User: What surface does this binder cover on the S-Ena type endospore appendage from Aneurinibacillus aneurinilyticus?

Target: MGCKDGMGFTCCPEKEFVQDKLCCDIRLTTTTATTVYILDSSIACAGLFASGMIKNCNTAVTDTLTVTFLRGTTTIRTITIPAGGCAAFTVSGFDTINVVAAAATPEAPAVGEICITPRYRIG

Starting binder: DIEIYARLNMDFPGGPPSIKEFLVVARVKLRNYELLDKNGMLSKKQKKDFEILKRVYKKYKEEAQ

Backbone model:
């Protein structure tokens, strides 16, 4: 509110990107790939990168969550998270994040958490 | 303007965005809220934030015309 030019932790904060934090609970009722993040291709250029964390809240050891970062149809990165596990990531060059549960039904859904902070340039 | 941006977790370190810049970021955020809502992954608070963003987006889109 006060000094617009001095906002944040410094008087001249760094400004190469927009920060768009998103956290949500993962809840999957099927083993079909589910998209949990998408950046419109008109702005998903080579400058997109994101950091974050994915947590697998399932209890059975074999109930993995597999997270795939995609650019179009090309796989950029794949992370498999065991039950009870957590993975931090820093990935660039993607436009889509998909999650697949090794086991999931409506009666026993796969559960987890994702927080992502994407950074991208506007224009 | 800052209160709306803070509520929606939209941070513009380079200073206040132009209407066009805001609309770009808002479209990305709306698309993701819609996706998560379809999958039942939005909390009650996030559903309210989704509705607020829709109203703000419509207002700013009208001003851009």
């Amino acid at each position: 509110m006060g000094c617009k030019d001095g906002m944040g932790f410094t008087c001249c904060p760094e400004k190469e990107f927009v920060q768009d934090k998103l956290c949500c609970d993962i809840r999957l009722t099927t083993t079909t790939a589910t998209t949990v993040y998408i950046l419109d291709s008109s702005i998903a250029c080579a400058g997109l990168f994101a950091s974050g964390m994915i947590k697998n809240c399932n209890t059975a050891v074999t109930d993995t969550l597999t997270v795939t970062f995609l650019r179009g149809t090309t796989t950029i990165r794949t992370i498999t998270i065991p039950a009870g596990g957590c993975a931090a990531f820093t990935v660039s060059g993607f436009d889509t994040i998909n999650v697949v549960a090794a086991a999931a039904t409506p009666e026993a859904p796969a559960v987890g958490e994702i927080c992502i902070t994407p950074r991208y340039r506007i224009g | 303007d800052i209160e709306i941006y803070a509520r929606l977790n939209m941070d513009f370190p380079g200073g206040p965005p132009s209407i066009k810049e805001f609309l770009v970021v808002a479209r990305v955020k709306l698309r993701n809220y819609e996706l998560l809502d379809k999958n039942g992954m939005l909390s009650k608070k996030q559903k309210k934030d989704f509705e607020i963003l829709k109203r703000v987006y419509k207002k700013y889109k009208e001003e851009a015309q």

Advisor: It covers mostly strands, with hydrophobic patches around the target's Val18, Ile122, Leu22 and Val36. The binder's second helix lies across them, flanked by loops. All structures and outcomes here come from computation, not experiment.

User: My colleague thinks V25F+R31M+M41K binds more poorly than the starting design. Is that true?

Advisor: Yes, predicted binding is far weaker. Binder Val25 originally touches target Val18 and Ile122, Arg31 touches Ile38, and Met41 lies against Ile26, Arg27, Leu28 and Val36. The variant has no reliable placement, though lysine may suit that largely greasy patch poorly.

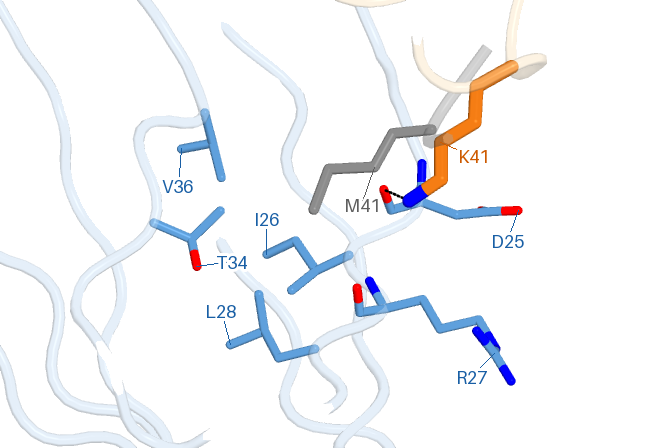
M41K near target Ile26, Arg27 and Val36, with the old side chain gray, the new orange and target residues blue. Dashes in these pictures mark polar contacts in a single prediction; a bond that most other predictions lack is treated as absent in the text.

User: Rate D11S as positive, negative or null for affinity.

Advisor: Null, most likely, in the prediction. Both residues hydrogen-bond to target Gln19 backbone to backbone, which needs no particular side chain.

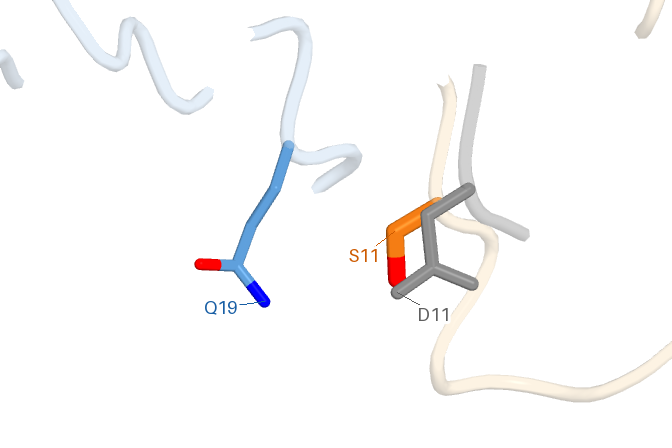
D11S beside target Gln19.

User: If N32Y+Q46F were the only difference from the running best, would binding remain the same?

Advisor: No, it is predicted to decrease. Binder Asn32 and Gln46 hydrogen-bond to the backbone of target Ile38 and Cys23, respectively. Aromatic rings may be poor substitutes for these amides, but the new pose is too uncertain to tell.

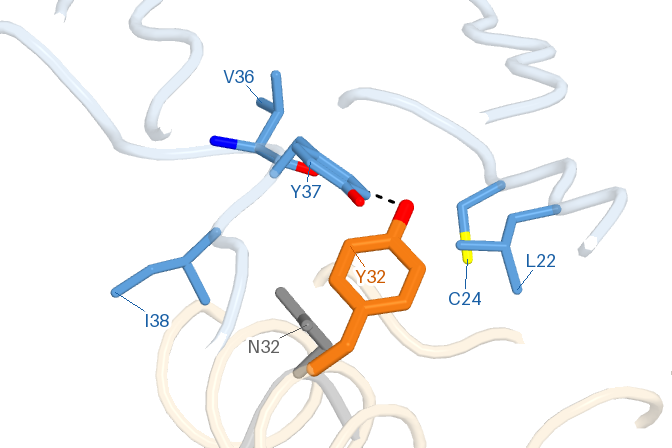
N32Y near target Tyr37 and Ile38.

User: Does the N9W+M41L design hold onto the target as well as before?

Advisor: Yes, about as well in the model. Binder position 9 only grazes the target either way. Leu41 keeps target Ile26 and Arg27 but loses Leu28 and Val36, while binder Arg31 gains a salt bridge to Asp40, perhaps compensating. The starting design stays.

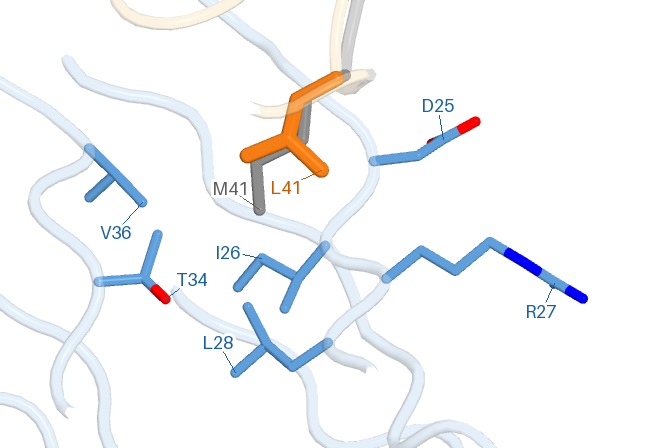
M41L near target Ile26, Arg27, Leu28 and Val36.

User: Is my colleague right that D11E+L35M+L36R binds more poorly?

Advisor: Yes, according to the prediction, which leaves its placement unresolved. Binder Leu35 normally covers target Thr35 and Val36, and Leu36 sits among Leu22, Cys24 and Val36. Burying arginine there could be costly, though Met35 or Glu11 may contribute.

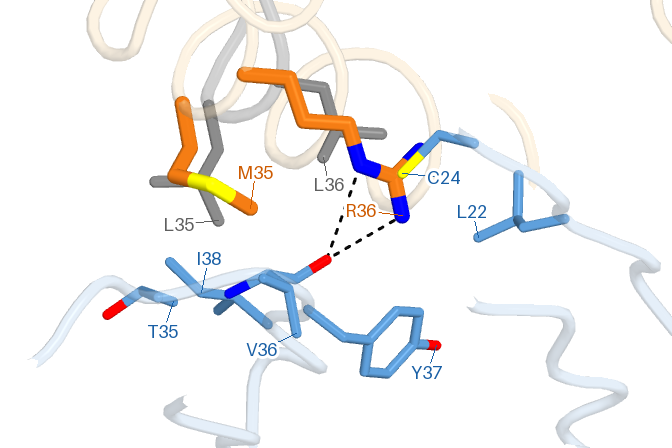
L36R and L35M near target Leu22, Cys24, Thr35 and Val36.

User: How would you rate D11R+M41Q for affinity?

Advisor: Negative, most likely, with no dependable pose predicted. Since binder position 11 binds through its backbone, I suspect polar glutamine replaces Met41 poorly against target Ile26 and Val36.

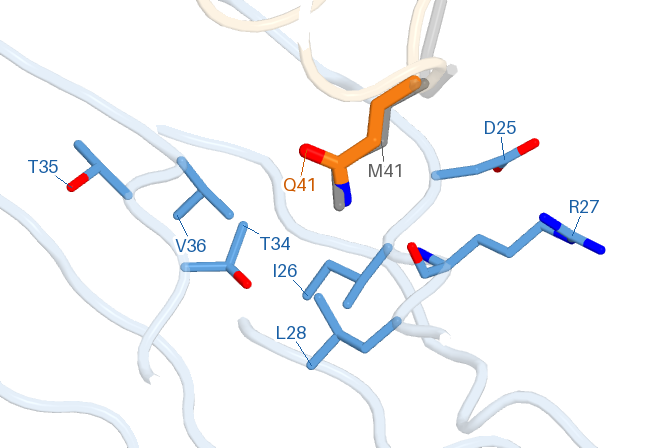
M41Q near target Ile26, Arg27 and Val36.

User: With V25A alone, would binding remain the same?

Advisor: No, it is predicted to increase, making this the running best. Binder Ala25 keeps target Val18 and gives up Ile122, while Lys29 gains packing against Asp20 and Tyr33 against Leu22. A smaller side chain may let the helix settle closer.

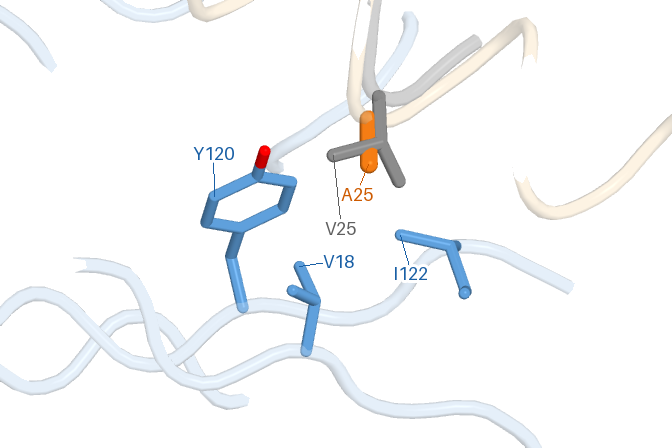
V25A near target Val18, Tyr120 and Ile122.

User: Does G14N+N32I+M41K still hold on as well?

Advisor: No, far less well in the model, with no trustworthy pose. Binder Gly14 only brushes target Glu14 and Lys15. Isoleucine cannot make Asn32's side-chain hydrogen bond to target Ile38, and lysine again puts charge where Met41 packs. Either could matter.

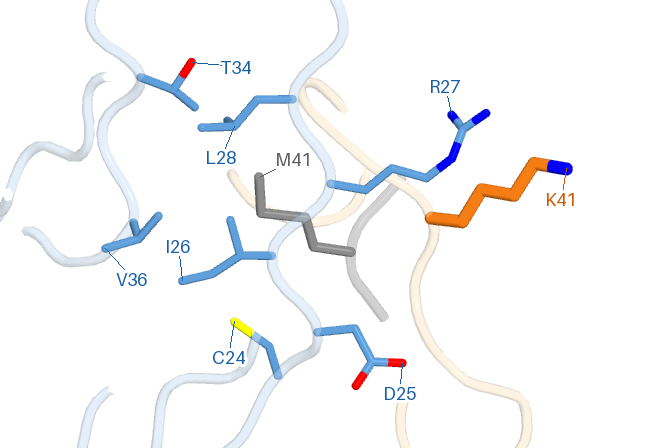
M41K, laid onto the earlier design's pose, near target Cys24, Ile26, Arg27 and Val36.

User: My colleague expects D11S+Q46N to bind more poorly. Do you agree?

Advisor: No, predicted binding is stronger, and both swaps carry forward. Binder Ser11 and Asn46 preserve the hydrogen bonds to the backbone of target Gln19 and Cys23, while Arg31 loses contact with Ile38. These contacts don't explain the gain, and D11S alone was neutral earlier.

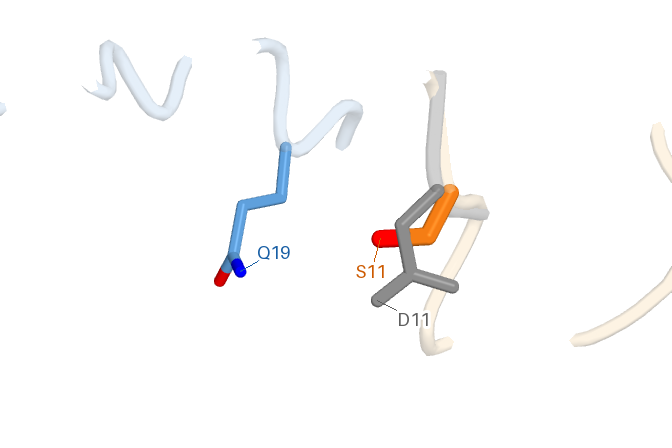
D11S next to target Gln19.

User: Is F12Y+L35P positive, negative or null?

Advisor: Most likely negative for predicted affinity. Binder residue 12 leaves target Val18 and Ile122 for Phe17, and its loop shifts, losing backbone bonds to Gln19 and Lys21. Pro35 adds contact with target Tyr37 and Ile38, but proline may strain the helix.

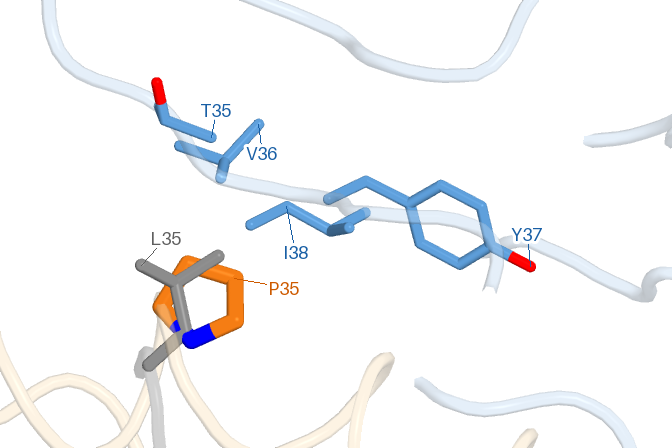
L35P near target Thr35, Val36, Tyr37 and Ile38.

User: Would N9G+S11R+N46Q leave binding the same?

Advisor: Yes, roughly, by prediction, so the running best stands. Gly9 loses Asn9's backbone bond and packing with target Lys21, but Arg11 and Gln46 retain the bonds to Gln19 and Cys23. These binder positions seem fairly tolerant.

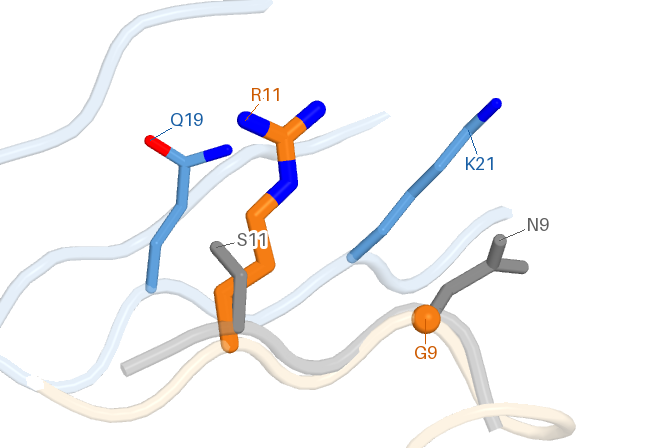
S11R and N9G beside target Gln19 and Lys21.

User: Does L8R+V24Y hold on as well as before?

Advisor: No, it is modelled to hold less well. Binder position 8 loses its faint touch on target Asp20. Tyr24 adds Tyr120 to valine's partners, Ile43 and Ile122, but binder Asn9 and Leu35 lose contacts with Lys21 and Val36. The ring may displace the binder.

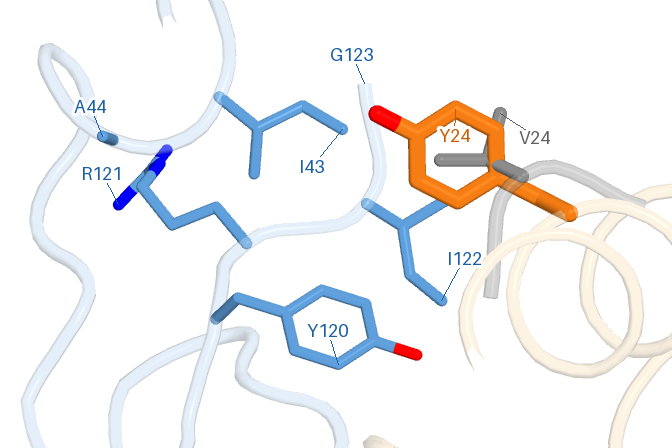
V24Y near target Ile43, Tyr120 and Ile122.

User: Does A25R+L36F+N46A bind more poorly, as my colleague thinks?

Advisor: Yes, far more poorly in the prediction. Binder Arg25 gains a salt bridge to target Asp20 and Phe36 reaches Ile114, but Ala46 loses the bond to Cys23, and Phe12 leaves Val18. Crowding at 25 would fit alanine's earlier gain, though no swap is isolated.

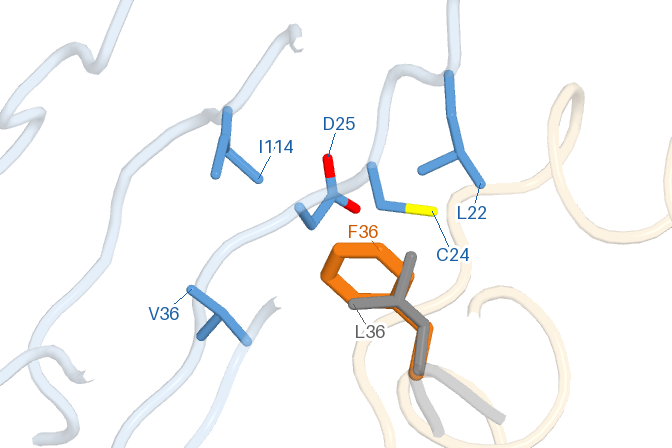
L36F near target Leu22, Cys24, Val36 and Ile114.

User: Rate P13V+V28Y+L36F for affinity.

Advisor: Strongly negative, as computed. Binder Val13 adds a backbone bond to target Phe17, and Phe36 keeps leucine's partners. Tyr28 stays on target Ile43 and Tyr120 but trades Leu39 for Asp40. The rings may be too bulky for sites that suit valine and leucine.

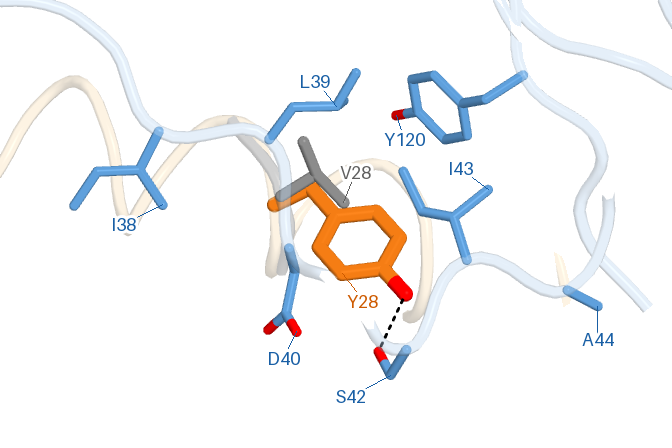
V28Y near target Leu39, Asp40, Ile43 and Tyr120.

User: If only E21H+M41R differed, would binding remain the same?

Advisor: No, it is predicted to fall sharply. Binder His21 removes a like-charge pairing with target Glu16, but Arg41 creates one with Arg27. It also loses methionine's backbone bond to Asp25 and packing on Ile26, Leu28 and Val36, making it the likelier cause.

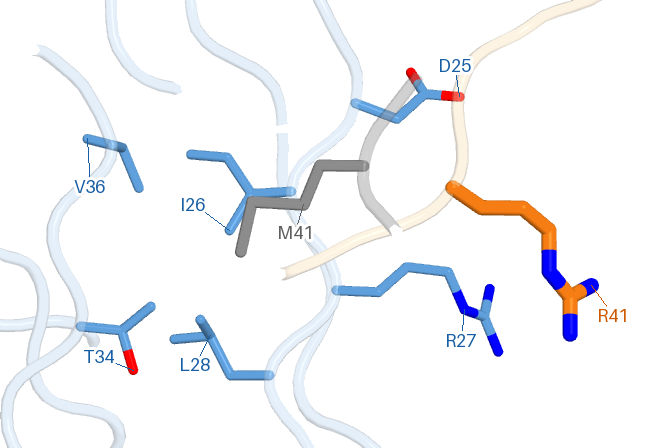
M41R near target Asp25, Ile26, Arg27, Leu28 and Val36.

User: Does M10F+K48E+I52L still hold on as well?

Advisor: Yes, and even better in the model, so all three carry forward. Binder Met10 only skims target Gln19 and Asp20, whereas Phe10 rests on Val18 and Asp20, and Ala25 gains a backbone hydrogen bond to Tyr120. Positions 48 and 52 make no lasting target contact. The ring plausibly helps, though indirect effects from the other swaps remain possible.

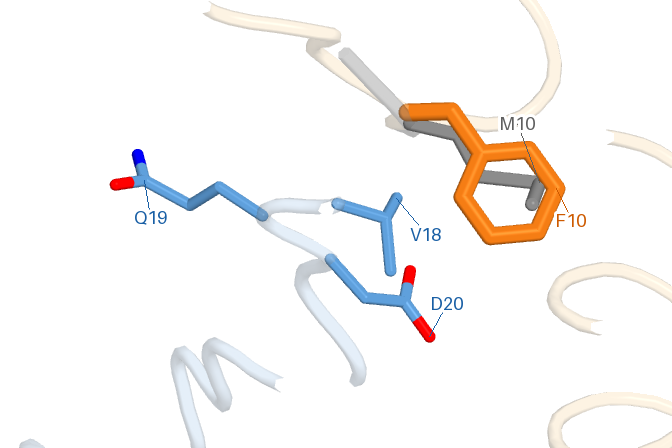
M10F near target Val18, Gln19 and Asp20.

User: Which design is best overall?

Advisor: That one, carrying M10F+D11S+V25A+Q46N+K48E+I52L. Its interface is confidently modelled, and its predicted binding is far better than the starting design's.

Final binder: DIEIYARLNFSFPGGPPSIKEFLVAARVKLRNYELLDKNGMLSKKNKEDFELLKRVYKKYKEEAQ

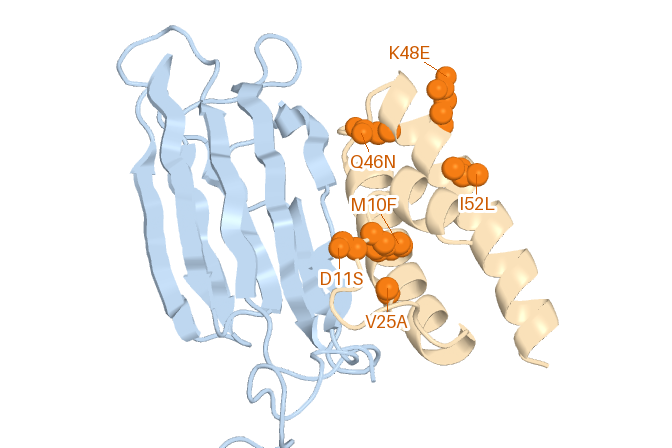
The whole final complex, target pale blue and binder pale orange, with side chains that differ from the start as orange spheres.

User: What does this target want from a binder?

Advisor: The predictions favor compact hydrophobic side chains along the binder's second helix: alanine at 25 against target Val18, valines at 24 and 28 around Ile43, and leucines at 35 and 36 around Val36. In the loops, they favor phenylalanines at 10 and 12 over target Val18, and methionine, or perhaps leucine, at 41 against Ile26.

Polar contacts complete the modelled interface. Binder Asn32 and an amide at 46 bond to the backbone of target Ile38 and Cys23, while Lys29 and Arg31 pair with Asp20 and Asp40. Binder position 11 meets target Gln19 through its backbone and accepts varied side chains.

The predictions disfavor bulky residues at binder positions 24, 25, 28 and 36, proline at 35, replacing Asn32, and polar or positive side chains at 41. Those warnings come from combined swaps, so each is less certain than the preference for alanine at 25.